# A nanobody against a Sphingomonas DUF3572 protein

The target is a DUF3572 family protein from Sphingomonas, and the sequence used may be one domain of it. The site is mostly helical, with nonpolar side chains bordered by charged ones.

Target sequence: MPVTTPTDAVSLGLIALATAVSDERRARRFLNLTGIGTEELRARAADPAILAALIRFLEAFEPDLVEVAGEIGVKPDELVAARRALEEAEQQ

Starting nanobody: QVQLVETGGGLVQAGGSLRLSCAASGNISSIKNMGWFRQAPGKQRELVAAISSDGSTRYADSVKGRFTISRDNTKGSVYLQMNSLKPEDTAVYYCAATPRKYRYGMYDYWGRGTQVTVSS

Modelled complex:
């Protein structure tokens, strides 16, 4: 399913975030590499800037991107499209 | 693009000091935060020290009081003064930087690394 609106991208981003951070080691790496605090993540999980950062983190290591996409039932390209839409929303 | 080049690594006795330097070239105005990471054989790469464009610093607990990070925003340089070195500090040290483009950028720019070896 192509991701063409900010609402669709936020929904897919949230699912991707929840899936990605269920792995404790991956979650720790994500927070360390971005500087995002645990409480900030909980309070602002739907923020397009945070969701875009999460997908960029997955894109930085293709096995993670592929694994998360597979677990949620989408193609990796759909996550990349969502990241682009989230970045547009972030720039607003 | 941004290129990062580390210098200053080498072999040093325990208790000694080294100063690492990192020079940035290319679009250095696109850099927001800079930092030093290290990776020992068989271990995950870890943050050692970070410095924001406003000068705020952060250190790994294992290096607090021994290492000092500093930067020259005009030159795009970052430095790591490492004092009271221990054999446990032996690792490849990497300079890294975050892009200014994103509110929550991650370290996307990386140097090739410089070896630091601390002998007893």
């Amino acid at each position: 399913m192509p991701v063409t609106t900010p609402t669709d991208a936020v929904s897919l981003g949230l699912i991707a975030l929840a899936t990605a951070v269920s792995d404790e080691r991956r979650a720790r790496r994500f927070l360390n590499l971005t500087g995002i605090g645990t409480e900030e993540l909980r309070a602002r999980a739907a923020d397009p800037a945070i969701l875009a950062a999460l997908i960029r983190f997955l894109e930085a290591f293709e096995p993670d991107l592929v694994e998360v996409a597979g677990e949620i039932g989408v193609k990796p390209d759909e996550l990349v499209a969502a990241r682009r839409a989230l970045e547009e929303a972030e720039q607003q | 693009q941004v290129q990062l080049v580390e210098t200053g690594g080498g072999l040093v006795q325990a208790g000694g000091s080294l100063r690492l330097s990192c020079a940035a070239s290319g679009n250095i105005s696109s850099i927001k935060n800079m930092g030093w990471f290290r990776q020992a054989p068989g271990k995950q790469r870890e943050l050692v020290a970070a410095i924001s464009s406003d000068g705020s610093t952060r250190y790994a607990d294992s290096v607090k009081g021994r290492f000092t990070i500093s930067r020259d925003n005009t030159k795009g340089s970052v430095y790591l003064q490492m004092n009271s070195l221990k054999p446990e500090d032996t690792a490849v040290y990497y300079c890294a930087a975050t892009p200014r483009k994103y509110r929550y950028g991650m370290y996307d720019y990386w140097g090739r690394g410089t070896q630091v070896t601390v002998s007893s």

Every structure and outcome here is a computer prediction, and no binding has been measured. Residues are numbered sequentially along each chain, without an antibody numbering scheme.

The nanobody starts out gripping mainly through its third binding loop, CDR3, while its framework residue F37 rests on target L33. Each mutant is made from the best design so far, the working design, and compared with it. All replacements are in the binder.

## The charged rim

What does I31L + K101R + R103K do? Binder I31 has no steady contact and K101 grazes target Q91. R103 forms a salt bridge with target D47, lies against A49, hydrogen-bonds through backbone to E90 and sits near the like-charged R44. The mutant is predicted to improve binding and becomes the working design. K103 keeps the E90 bond and the R44 neighbor but loses D47 and A49, R101 brushes E90, and L31 stays clear. Binder Q44 gains hydrogen bonds to target N32 and the R29 backbone, which may explain the gain, though no single replacement can be credited.

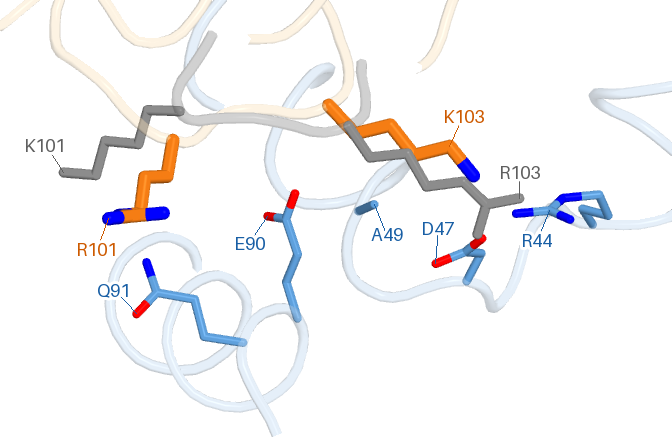
R103K and K101R near target R44, D47, A49, E90 and Q91, with old side chains gray, new ones orange and target residues blue. Only one of the repeated predictions is pictured each time, with dashes for its possible hydrogen bonds; the text goes by what most predictions agree on, which may be fewer bonds.

## The CDR3 tyrosines and their neighbors

How does R58S + Y104F fare? Binder R58, in CDR2, hydrogen-bonds to the backbone of target T34. Y104 nestles against target T34, I36, A49 and I50, with a hydrogen bond to E40 and a backbone one to R56. The mutant is far inferior by the score, and no reliable complex emerges. Phenylalanine lacks the hydroxyl that could serve E40, but R58S may contribute.

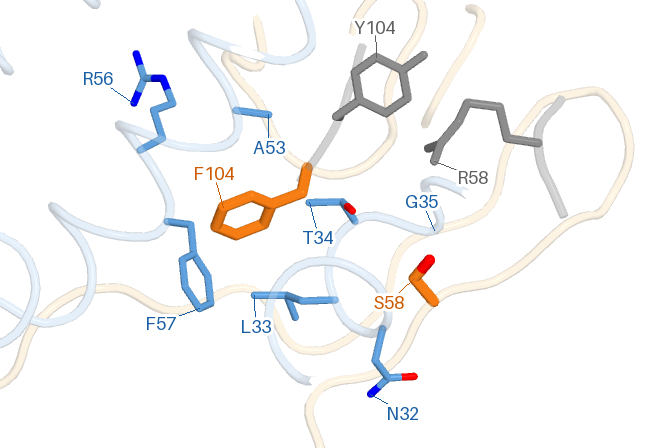
Y104F and R58S near target L33, T34, G35, A53, R56 and F57.

What about Y59W + Y104F? Binder Y59 has no steady contact, while Y104 occupies the pocket beside target E40. Predicted binding is much weaker, with the pose uncertain. Y104F is common to both mutants, which implicates the hydroxyl without isolating it.

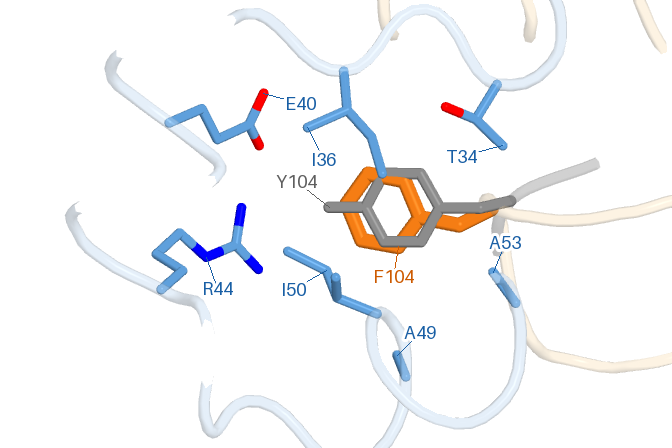
Y104F among target T34, I36, E40, A49 and I50.

What follows from Y102F + K103Y + Y104R? Binder Y102 lies against target R56 and E87 and hydrogen-bonds to E87, K103 bonds to E90, and Y104 fills its pocket. The mutant is predicted to impair binding severely and has no dependable pose. Arginine may suit the largely nonpolar pocket poorly, although the three effects cannot be separated.

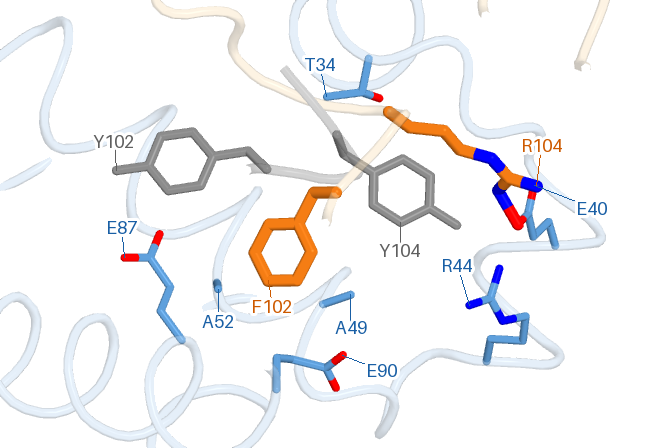
Y104R and Y102F near target T34, E40, A49, E87 and E90.

What happens with Y102A alone? The binder's tyrosine lies across target R56 and E87. The mutant is far inferior by the score and cannot be placed with confidence. A methyl group probably covers too little of those long side chains.

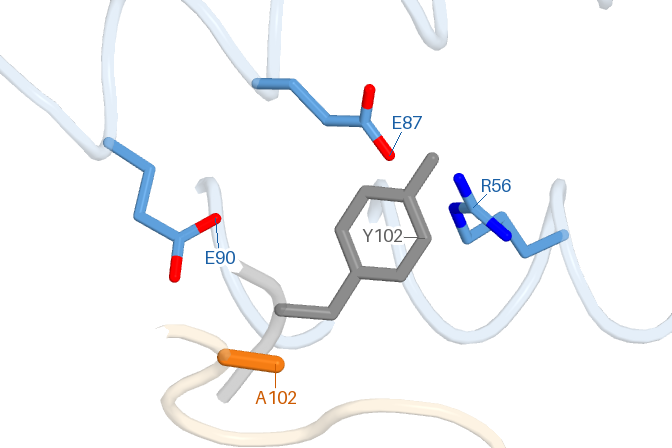
Y102A beside target R56, E87 and E90.

How does M106I compare? Binder M106 now leans on target R56 and A60. This mutant is predicted to bind far more weakly. I106 only skims target L33, T34, A53, R56 and A60, so a branched side chain may seat poorly in the loop as it stands.

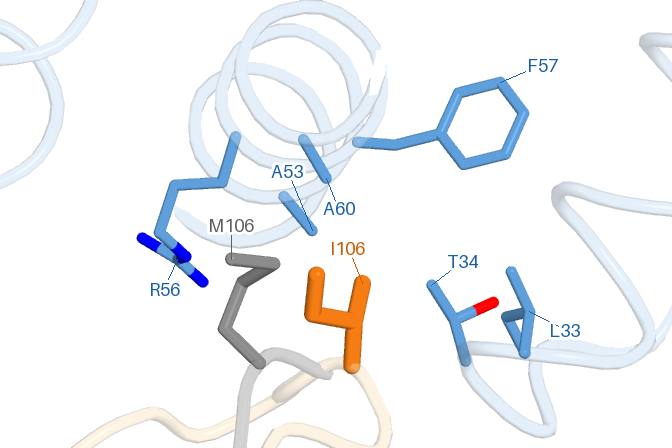
M106I near target L33, T34, A53, R56, F57 and A60.

What does Y104W bring? The binder's tyrosine sits against target I36, A49 and I50 while bonding to E40. The replacement is predicted to impair binding greatly, leaving no trustworthy pose. Tryptophan is bulkier and places its hydrogen-bond donor differently, so being aromatic seems insufficient here.

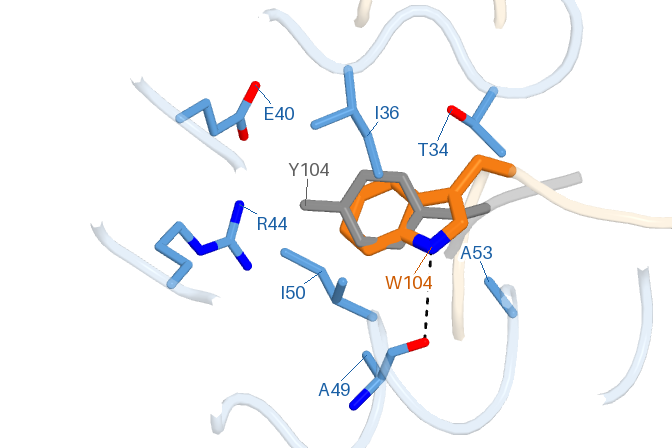
Y104W among target T34, I36, E40, A49 and I50.

And Y104R + M106E? Binder Y104 holds the pocket by target E40, and M106 meets R56 and A60. The mutant is far inferior by the score, with no settled pose. The new charges could in principle pair with E40 and R56, but burying them probably costs too much.

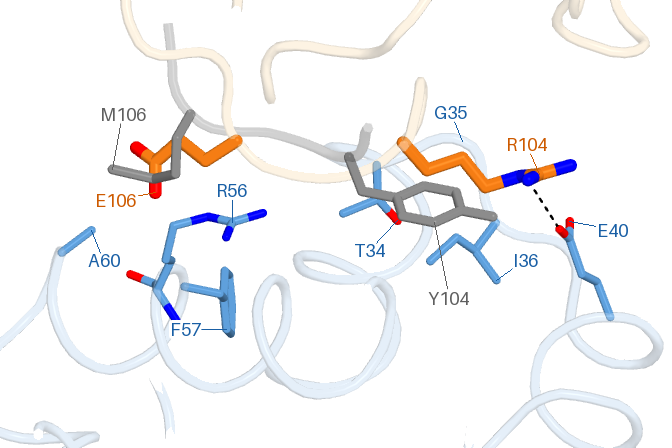
Y104R and M106E near target T34, I36, E40, R56, F57 and A60.

## Around target L33, T34 and G35

What is the effect of R58K + G105D? Binder R58 bonds to the target T34 backbone, and G105 lightly touches L33 and T34. The mutant is predicted to bind much more weakly. D105 gains a salt bridge with target R56, but K58 merely grazes G35. Binder Q44 loses its hydrogen bonds and binder L47 leaves target T34, suggesting a shift that costs more than the bridge returns.

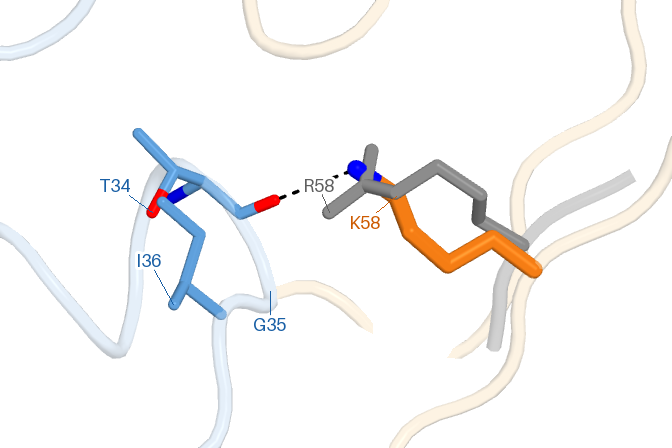
R58K beside target T34, G35 and I36.

How does R58F + R101Q do? Binder R58 bonds to target T34, and R101 just reaches E90. The mutant is far inferior by the score and its placement is unreliable. Two positive charges go and a bulky ring arrives, and the cause remains unclear.

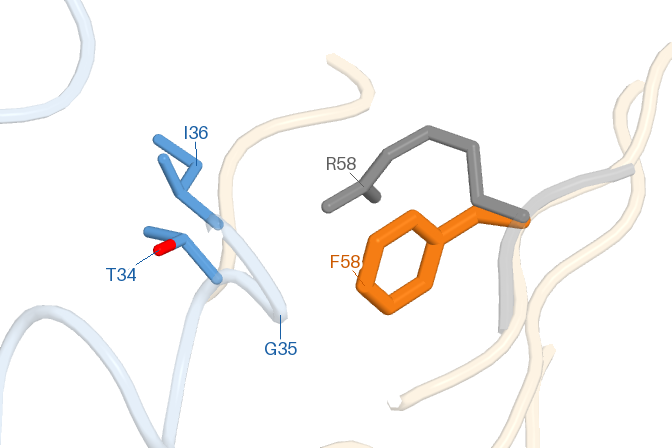
R58F near target T34, G35 and I36, with the mutant laid onto the earlier design's pose.

What comes of R58M + Y102L + G105S? Binder R58 bonds to target T34, Y102 covers R56 and E87, and G105 skims L33 and T34. Predicted binding is far weaker, without a credible pose. Losing the flat ring at 102 is a plausible cause, though it is not isolated.

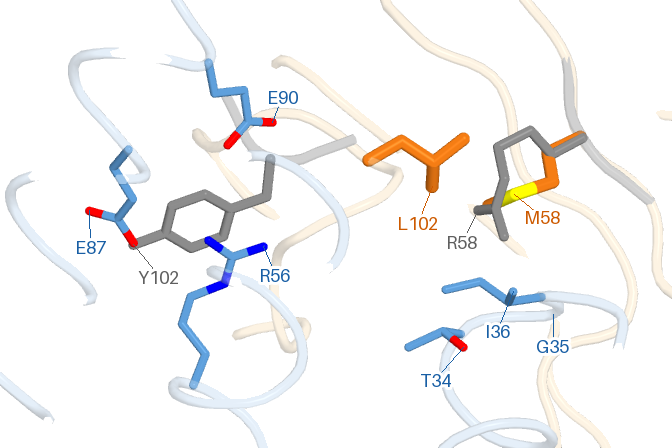
Y102L and R58M near target T34, G35, R56, E87 and E90, with the mutant laid onto the earlier design's pose.

What about T98D + G105S? Binder T98 has no steady contact, and G105 lies lightly against target L33 and T34. The mutant is superior by the score and becomes the working design. Neither new residue touches the target steadily, but binder M106 trades target A60 for F57. The pair may act indirectly by adjusting the loop's shape.

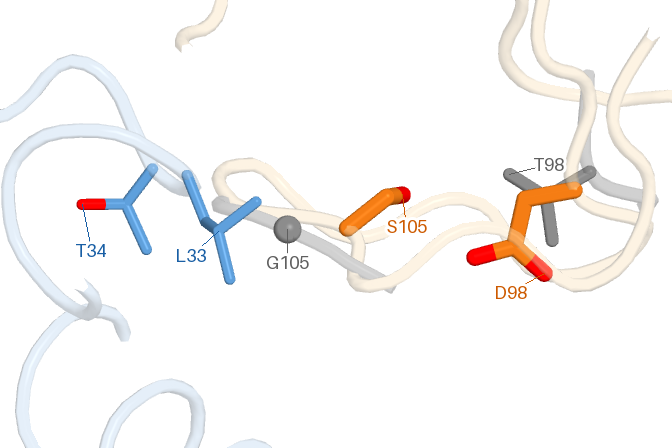
G105S and T98D with target L33 and T34.

## The face around target R56

What does M106I do in this background? Binder M106 now rests on target R56 and F57. The mutant is predicted to bind more tightly and becomes the working design. I106 keeps both contacts, while binder Y104 loses a contact with target A53. The contacts alone do not explain the gain, but since this replacement fared so badly before, D98 and S105 probably position the loop to accept isoleucine.

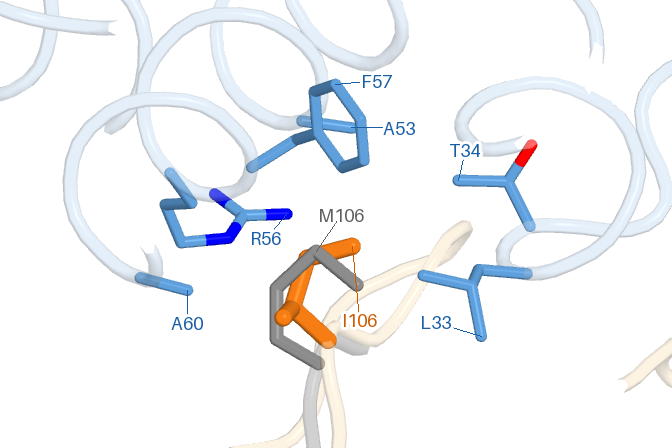
M106I among target L33, T34, A53, R56, F57 and A60.

How does R101G fare? Binder R101 only brushes target Q91. The replacement is predicted to impair binding. G101 has no steady contact, and so small a loss explains little. Glycine may loosen the loop, or the charge may have helped near the target's glutamates.

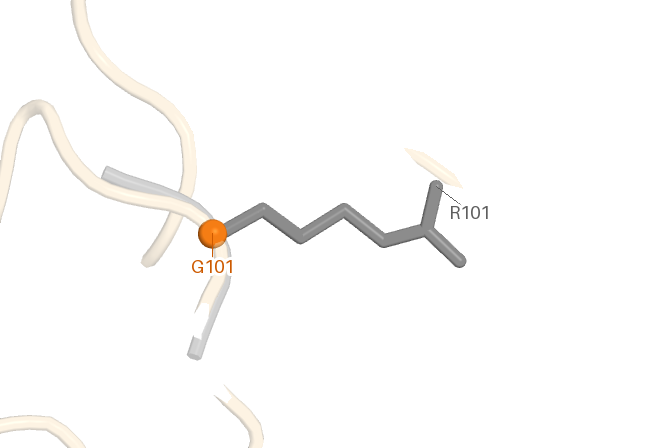
R101G, with no target residue close enough to be drawn.

What happens with Y102H? The binder's tyrosine covers target R56 and E87 and hydrogen-bonds to E87. The mutant is about level by the score and is not carried forward. H102 covers the same residues and bonds to R56 instead, suggesting that a smaller flat ring can do the job.

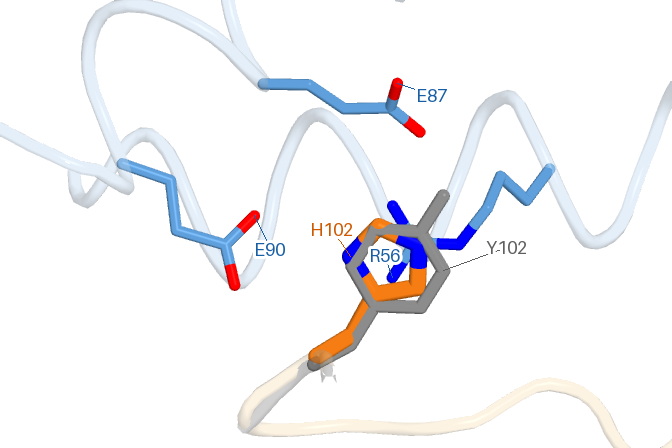
Y102H beside target R56, E87 and E90.

What does R58K + K103R + Y104R give? Binder R58 bonds to target T34, K103 touches A49 and bonds to E90, and Y104 sits in its pocket. The mutant is predicted to bind far more weakly, with no convincing pose. Y104R is the likeliest cause, since every mutant lacking that tyrosine fares badly.

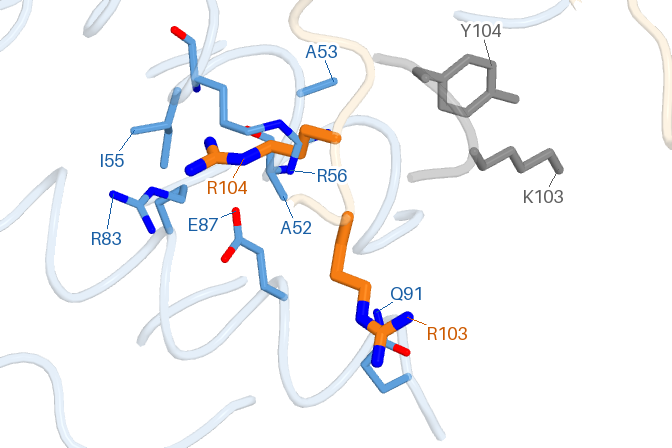
Y104R and K103R near target A53, R56, E87 and Q91, with the mutant laid onto the earlier design's pose.

How does R58D + Y102F compare? Binder R58 and Y102 hydrogen-bond to target T34 and E87, respectively. Predicted binding is essentially unchanged, and the working design stays. D58 has no steady contact, while F102 still covers R56 and E87. Both hydrogen bonds seem dispensable here, so the earlier losses involving position 58 may owe more to the accompanying replacements.

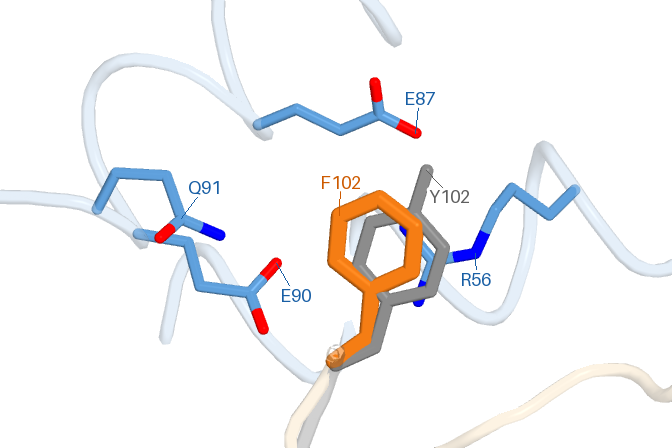
Y102F beside target R56, E87, E90 and Q91.

And Y102P? The binder's tyrosine lies over target R56 and E87. The mutant is far inferior by the score. P102 makes no steady contact, and binder Y104 loses target T34. Proline probably both uncovers this patch and distorts the loop.

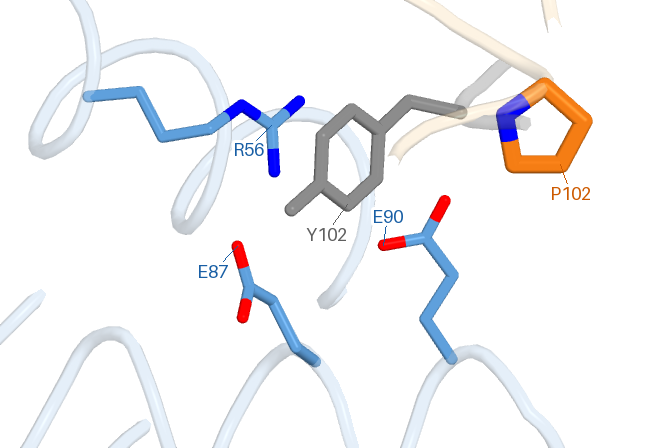
Y102P near target R56, E87 and E90.

## The whole interface

The best design carries I31L + T98D + K101R + R103K + G105S + M106I. It is far superior to the start by the score, and its interface is predicted with confidence.

Its sequence: QVQLVETGGGLVQAGGSLRLSCAASGNISSLKNMGWFRQAPGKQRELVAAISSDGSTRYADSVKGRFTISRDNTKGSVYLQMNSLKPEDTAVYYCAADPRRYKYSIYDYWGRGTQVTVSS

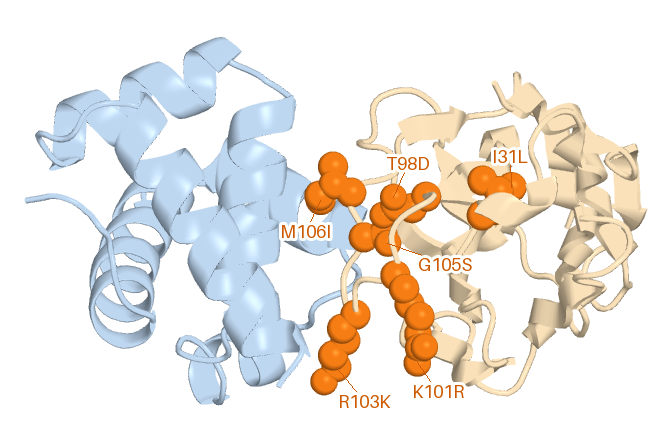
The final complex, with the target pale blue, the binder pale orange and side chains that differ from the start as orange spheres.

The predictions favor tyrosine at binder 104, filling the pocket of target T34, I36, A49 and I50 and bonding to E40. At binder 102 they favor a flat ring over target R56 and E87, whether tyrosine, histidine or phenylalanine. Binder 106 suits a nonpolar side chain against target R56 and F57, with isoleucine preferred only once D98 and S105 are present.

Binder K103 adds contacts with target A49 and E90. In the framework, binder F37, Q44, E46 and L47 hold the target stretch from R28 to G35, although they are never varied. The bond from binder R58 appears optional.

The predictions argue against replacing binder Y104, against alanine or proline at 102, and against glycine at 101. They also suggest judging each replacement in its current loop, because a new salt bridge can accompany a loss and a residue that fits poorly in one background can help in another.